# Side-chain requirements of a minibinder against a DUF1491 family protein

The target is a DUF1491 family protein from Pseudomonadota.

Target sequence: MSVLKTKFWVDALIRRAELGLASVYVIRRGDEDAGSVLVKVVVDRSLAQLYVPARDDQGERVWSRRAETDEASLDAWCHKRADQDPDLWVIEIEDRHGRHFLTEPVELPGPG

Starting minibinder: SVKEFLEFLKSAFEDKDYENLYQLLAIVEIQVYKASEEEAEELIKLFLEYVEELLKNGYLDEAAQAGEANMSIMEEYGKGDELKEILNKYLN

Predicted structure:
Amino acid sequence: MSVLKTKFWVDALIRRAELGLASVYVIRRGDEDAGSVLVKVVVDRSLAQLYVPARDDQGERVWSRRAETDEASLDAWCHKRADQDPDLWVIEIEDRHGRHFLTEPVELPGPG
Amino acid sequence: SVKEFLEFLKSAFEDKDYENLYQLLAIVEIQVYKASEEEAEELIKLFLEYVEELLKNGYLDEAAQAGEANMSIMEEYGKGDELKEILNKYLN
Repeated sequence: MSVLKTKFWVDALIRRAELGLASVYVIRRGDEDAGSVLVKVVVDRSLAQLYVPARDDQGERVWSRRAETDEASLDAWCHKRADQDPDLWVIEIEDRHGRHFLTEPVELPGPG
Repeated sequence: SVKEFLEFLKSAFEDKDYENLYQLLAIVEIQVYKASEEEAEELIKLFLEYVEELLKNGYLDEAAQAGEANMSIMEEYGKGDELKEILNKYLN
């Protein structure tokens, strides 16, 4: 699996979300060539989910969903990461069905 | 740039990198709006060819999504019926 220019990957995500009738915003623009991307899905005022790039046990790319579900906590986490990584993108999807539109596997937070 | 996009698109096809091919095909319409006339004609031509490549290799949902994403621009270039025919050949 080759690595796309991050800008093209982000544009593809936005296009998919828009076709699904979700609203999408670039909260933070990162490095267009190789920036990492965080994807936050806002369902409503009480529920949000944050997807963070990760690797599985086999070293394959996956998305790790954060356990926190309140937007303020997720935003604080994003800001802390952005302070550490100037190349970081943050994309916000607003969708009442909670769809993330990601194409790679998602690992859910474990119990506890 | 559109030139850079075309390079990634062709490379994904040549390398049979169908995940990246699908990602790039989703945004062909965006690239057409930025393109010169010559680049736009190439994008339209490659889109039709590469959507069929996805279909031939079993990526049916991905090709249908790429078709939906780009139907408006294909119709603008007089290729809407051709795109529908390609999709119907594999999705029915």

All structures here are computed, and every statement about binding rests on a prediction of interface quality rather than on measurement.

## Contacts with the target's Arg15, Lys5 and Phe8

The first step mutates the binder's alanine 26 to tyrosine and alanine 69 to aspartate, for a large predicted loss. In the starting design, Ala26 of helix 2 grazes the target's Arg15, while Ala69 of helix 4 hydrogen-bonds to that arginine through its backbone and rests against the target's Leu19. The variant cannot be placed reliably, so the cause is uncertain, but a carboxylate may be ill suited to lying against leucine.

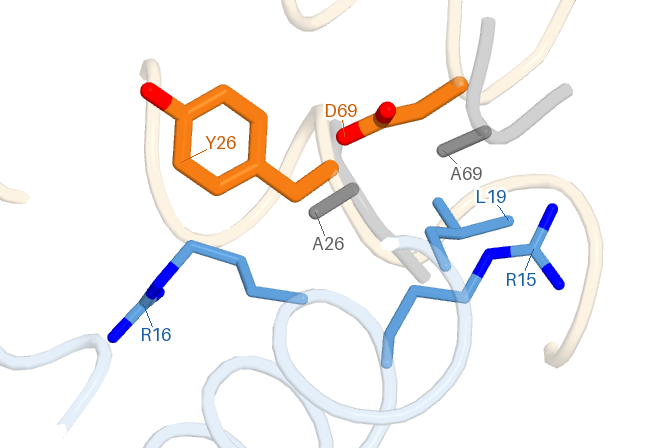
Alanine 69 to aspartate and alanine 26 to tyrosine near the target's Arg15, Arg16 and Leu19, with old side chains gray, new ones orange and target residues blue. Here and below, any dashes link polar atoms that lie close in one sampled model; the text goes by what most predictions agree on, which may be fewer bonds.

Changing glutamate 4 to isoleucine and glutamine 31 to leucine also brings a large predicted loss. The binder's Glu4, in helix 1, forms a salt bridge with the target's Lys5, although it lies near the like-charged Asp33. Gln31, in helix 2, only brushes the target's Phe8. Isoleucine cannot keep the charge pair, which may help explain why no dependable complex emerges.

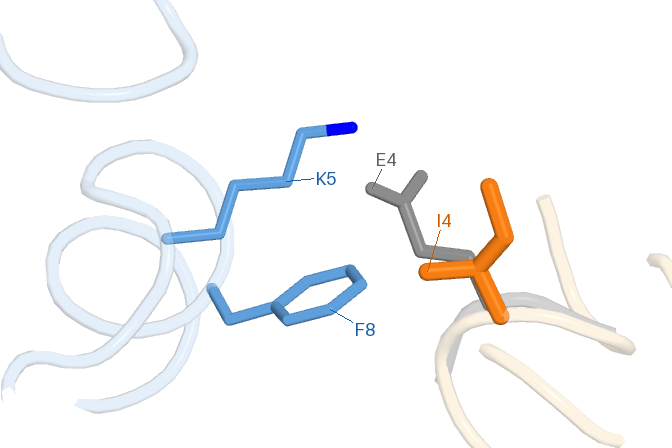
Glutamate 4 to isoleucine, overlaid on the earlier pose, with the target's Lys5 and Phe8.

The next step takes glutamate 4 to tryptophan and glutamate 68 to tryptophan, and the predicted loss is again large. The salt bridge to the target's Lys5 is forfeited, and a bulky ring replaces a helix 4 residue that hardly reached the target's Leu19. With the binding mode unresolved, there is no evidence that either ring finds a partner.

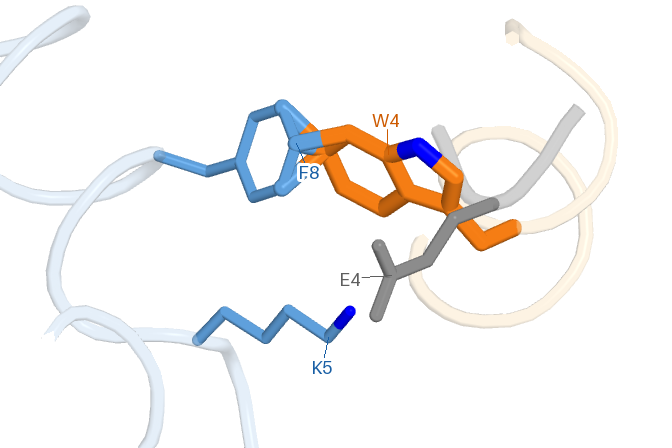
Glutamate 4 to tryptophan beside the target's Lys5 and Phe8.

A large predicted loss follows from phenylalanine 5 to glutamate with leucine 24 to phenylalanine. The binder's Phe5, in helix 1, and Leu24, in helix 2, both lie against the target's Phe8, and Leu24 also meets its Leu4. The variant has no trustworthy placement. Adding a charge to this nonpolar cluster could be costly, as could crowding it with a rigid ring.

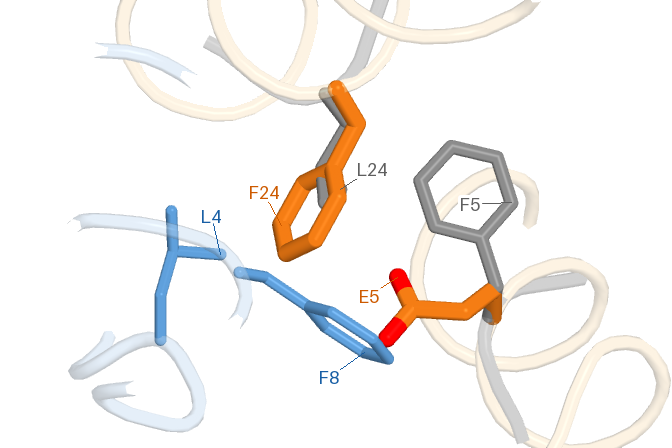
Leucine 24 to phenylalanine and phenylalanine 5 to glutamate, overlaid on the earlier pose, with the target's Leu4 and Phe8.

Mutating phenylalanine 8 to tryptophan and alanine 26 to glycine yields a clear predicted gain, and this variant replaces the starting design as the incumbent. The binder's Phe8, in helix 1, lay against the target's Leu4, Lys5 and Phe8. Tryptophan keeps these contacts and extends to Val3. Gly26 remains marginal to the target's Arg15, and the binder's Tyr22 slackens its contact with Arg16. The broader ring is the likelier source of the gain, though the two mutations are not tested separately.

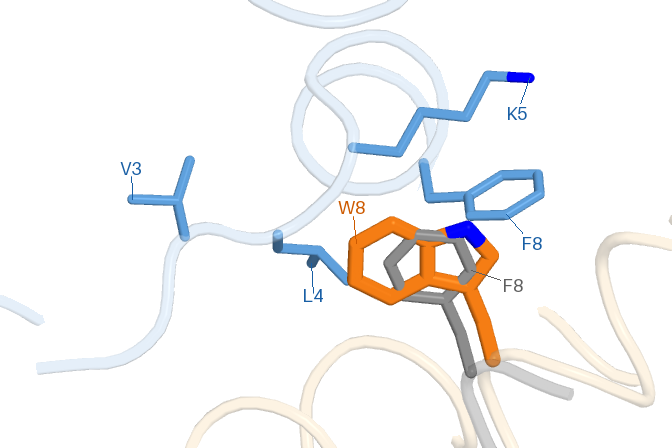
Phenylalanine 8 to tryptophan among the target's Val3, Leu4, Lys5 and Phe8.

## Around the target's Arg16 and Thr103

With tyrosine 22 to arginine and glutamine 65 to serine, the design suffers a large predicted loss against the new incumbent. Tyr22, in helix 2, only skims the target's Arg16 and Thr103, whereas arginine settles against Thr103. In helix 4, the shorter Ser65 gives up glutamine's faint contact with Arg16. These modest shifts do not explain so large an effect, although a new positive charge near Arg16 may be unfavorable.

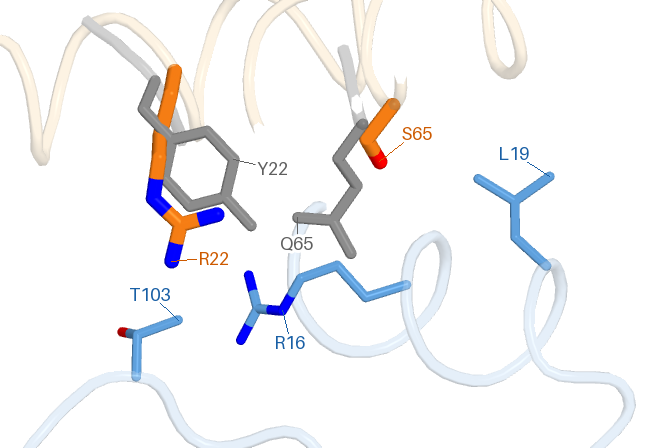
Tyrosine 22 to arginine and glutamine 65 to serine, with the target's Arg16, Leu19 and Thr103.

Leucine 24 to methionine, paired with glutamine 65 to isoleucine, likewise produces a large predicted loss. Methionine is nonpolar but may fit less snugly than leucine against the target's Leu4 and Phe8, and isoleucine removes a polar group near its Arg16. The complex is too uncertain to show which matters.

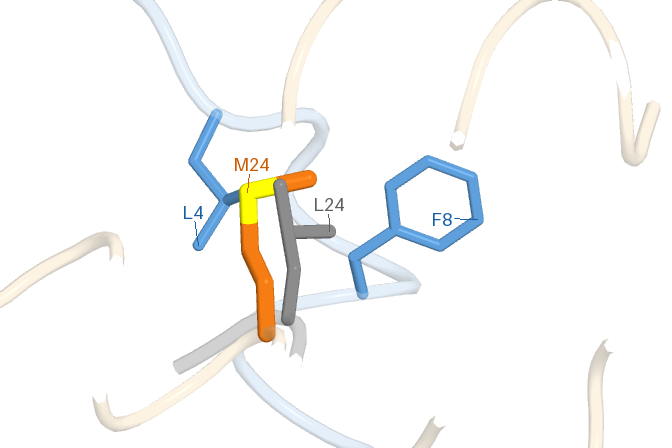
Leucine 24 to methionine beside the target's Leu4 and Phe8.

## The surface around the target's Leu4 and Ala12

The following step changes tryptophan 8 to lysine and glutamate 19 to histidine, at a large predicted loss. Lysine trades the ring covering the target's Val3 to Lys5 and Phe8 for a flexible chain with the same charge as Lys5. Histidine displaces a helix 2 glutamate that hydrogen-bonds to the target's Thr103. Either could account for the absence of a well-defined complex.

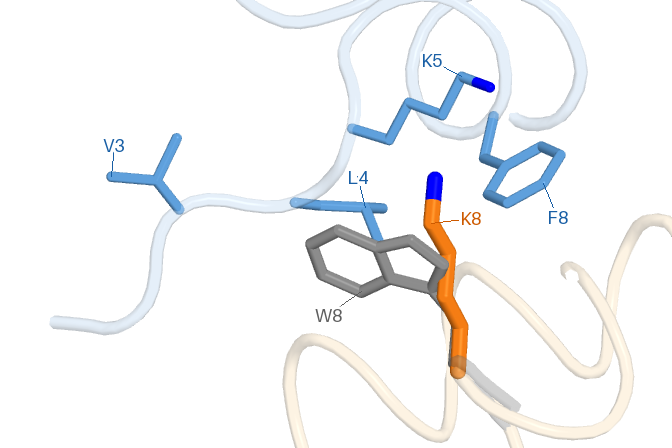
Tryptophan 8 to lysine, overlaid on the earlier pose, with the target's Val3, Leu4, Lys5 and Phe8.

For asparagine 20 to histidine with glutamate 29 to lysine, both in helix 2, the prediction is another large loss. In the incumbent, Asn20 leans on the target's Leu4 and Glu29 forms a salt bridge with its Arg15. The variant's position is unresolved, but reversing the charge would be expected to turn that attraction into repulsion.

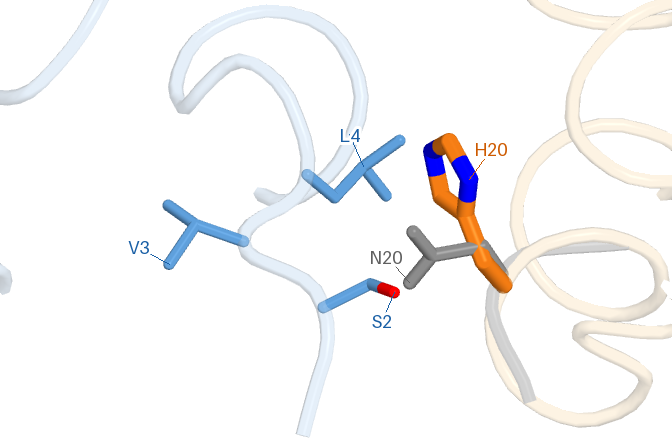
Asparagine 20 to histidine, overlaid on the earlier pose, with the target's Ser2, Val3 and Leu4.

Shortening glutamate 4 to aspartate and leucine 24 to glycine gives a large predicted loss. Asp4 touches the target's Phe8 instead of pairing with Lys5, and Gly24 has no lasting contact. The binder's Trp8, Asn20 and Gln23 all lose the target's Leu4. New hydrogen bonds, from Trp8 to the backbone of the target's Val3 and from the binder's Asp15 to the target's Ser2, apparently fail to compensate. This suggests that keeping the charge at position 4 is insufficient, that Leu24 organizes the surrounding packing, or both.

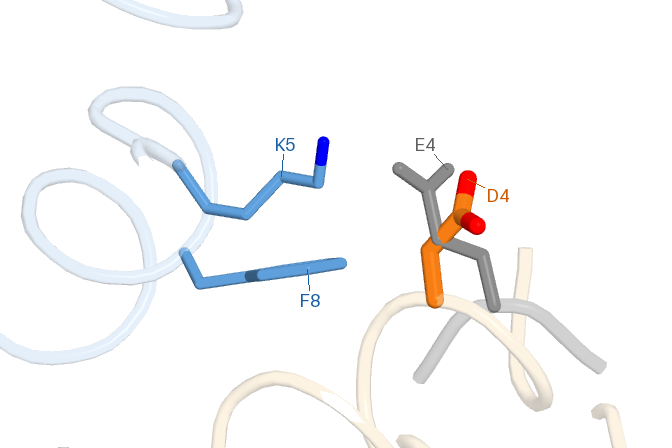
Glutamate 4 to aspartate with the target's Lys5 and Phe8.

The design next carries asparagine 20 to threonine and isoleucine 27 to tryptophan, and shows a large predicted loss. Ile27, in helix 2, nestles against Phe8, Asp11 and Ala12 on the target's helix, where tryptophan may be too big. Threonine also alters the side chain facing the target's Leu4. No credible arrangement is found to distinguish these effects.

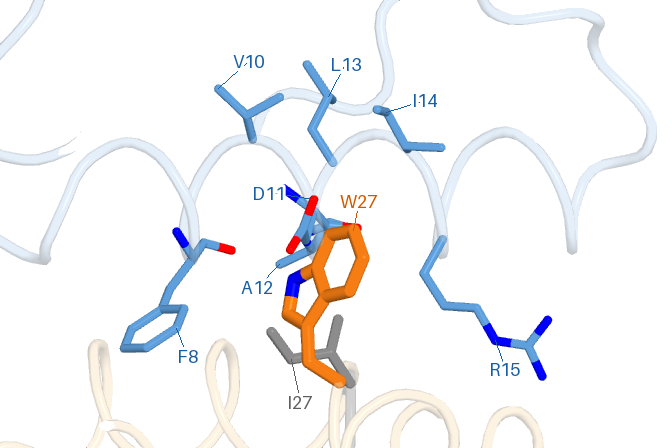
Isoleucine 27 to tryptophan, overlaid on the earlier pose, with the target's Phe8 and Val10 through Arg15.

A large predicted loss also accompanies glutamine 23 to asparagine with isoleucine 27 to lysine. Gln23, in helix 2, lies against the target's Leu4 and Ala12 while hydrogen-bonding to Arg16 and Thr103, a span that asparagine may be too short to cover. Lys27 could in principle pair with the target's Asp11, but it brings charge to a largely nonpolar spot, and the modelled complex is unreliable.

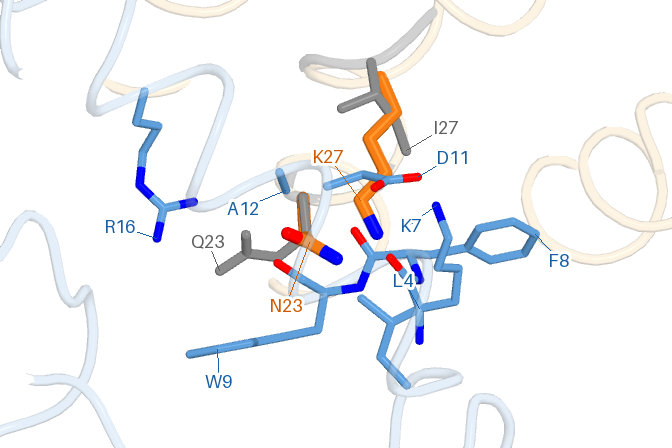
Glutamine 23 to asparagine and isoleucine 27 to lysine, overlaid on the earlier pose, with target residues including Leu4, Phe8, Asp11, Ala12 and Arg16.

Glutamate 4 to proline together with leucine 24 to isoleucine results in a large predicted loss. Proline cannot form the salt bridge to the target's Lys5, and isoleucine branches closer to the backbone than leucine, changing the shape offered to the target's Leu4 and Phe8. Both explanations are tentative, since the binder's placement is unsettled.

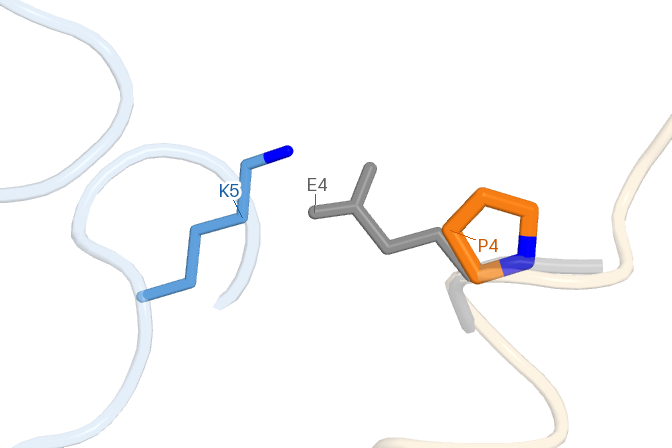
Glutamate 4 to proline, overlaid on the earlier pose, with the target's Lys5.

## Along the target's helix and the loop before it

Mutating aspartate 17 to leucine and glycine 26 to leucine delivers a large predicted gain, and the variant becomes the incumbent. The binder's Asp17, in a loop, hydrogen-bonded to the target's Ser2, whereas Leu17 makes no steady contact. Leu26 lies against the target's Arg16, where glycine offered no side chain. In helix 4, Glu68 now rests on the target's Leu19 and Ala69 on its Arg15, although Glu29 loses its salt bridge to Arg15. Leucine probably fills space along the arginine's hydrocarbon stem and steadies helix 2, but a contribution from Leu17 cannot be excluded.

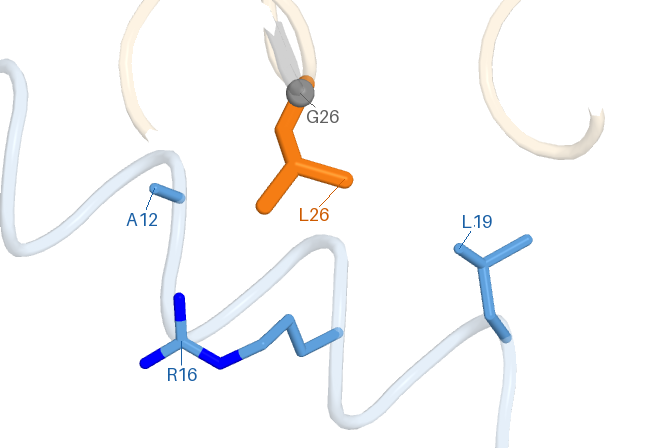
Glycine 26 to leucine with the target's Ala12, Arg16 and Leu19.

Against this incumbent, leucine 24 to lysine with alanine 69 to lysine incurs a large predicted loss. One charge enters the nonpolar patch at the target's Leu4 and Phe8, and the other replaces a small residue tucked against its Arg15 and Leu19. Burial of charge and repulsion from arginine are plausible causes, though no reliable structure confirms them.

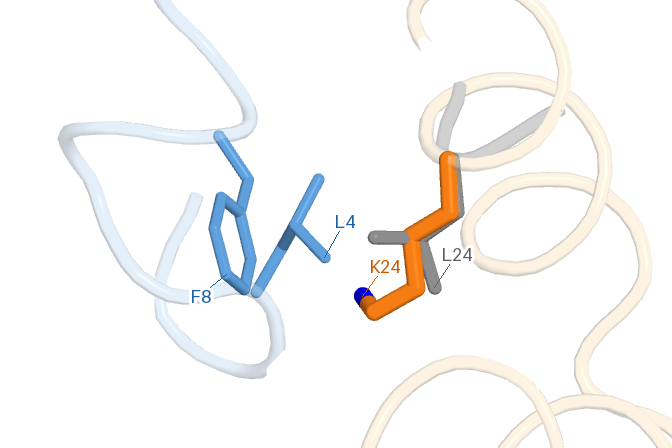
Leucine 24 to lysine, overlaid on the earlier pose, with the target's Leu4 and Phe8.

Combining glutamate 4 to methionine with isoleucine 27 to lysine leads to a large predicted loss. Methionine has roughly glutamate's reach but no charge for the target's Lys5, and lysine again replaces the compact side chain facing its Phe8 and Ala12. The binding mode is left undefined.

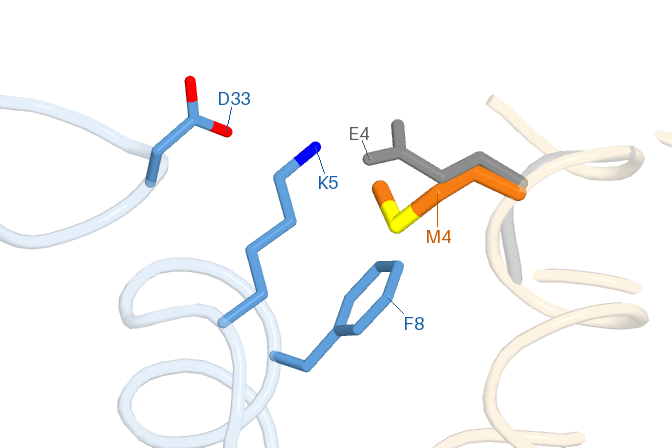
Glutamate 4 to methionine, overlaid on the earlier pose, with the target's Lys5, Phe8 and Asp33.

## What the target asks of a binder

The best design carries Trp8, Leu17 and Leu26. Its interface is modelled with confidence and is predicted to be far better than the starting one.

Final minibinder: SVKEFLEWLKSAFEDKLYENLYQLLLIVEIQVYKASEEEAEELIKLFLEYVEELLKNGYLDEAAQAGEANMSIMEEYGKGDELKEILNKYLN

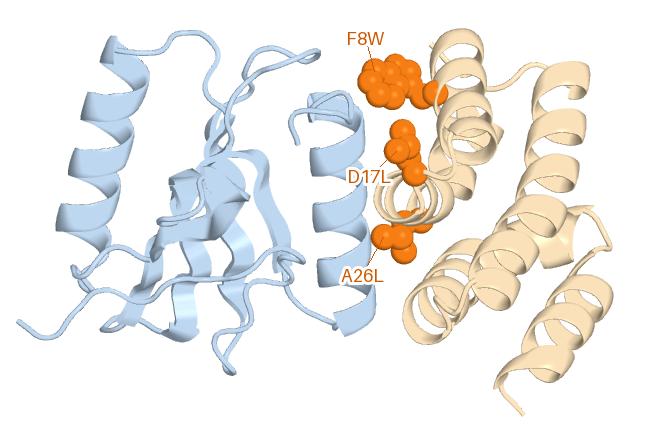
The final complex, with the target pale blue, the binder pale orange and side chains that differ from the start as orange spheres.

Because all mutations come in pairs, each individual preference is an inference. The predictions favor a nonpolar core around the target's Leu4 and Phe8, built from the binder's aromatic Phe5 and Trp8 and aliphatic Leu24 and Ile27. Shape appears to matter, since even variants with methionine or isoleucine at position 24 fare poorly. Along the target's helix, they favor leucine at binder position 26 against Arg16, and a small alanine at 69 beside Arg15 and Leu19.

Among the binder's polar residues, the predictions favor keeping Glu4 for the target's Lys5, Glu19 for Thr103, Asn20 against Leu4, and Gln23 to span Arg16 and Thr103. The polar contacts of Asp17 and Glu29 appear dispensable. The changes to avoid are charges in the nonpolar core or at position 69, added bulk at 24 or 27, shorter side chains at 4, 23 or 24, and positive charge facing the target's Lys5, Arg15 or Arg16.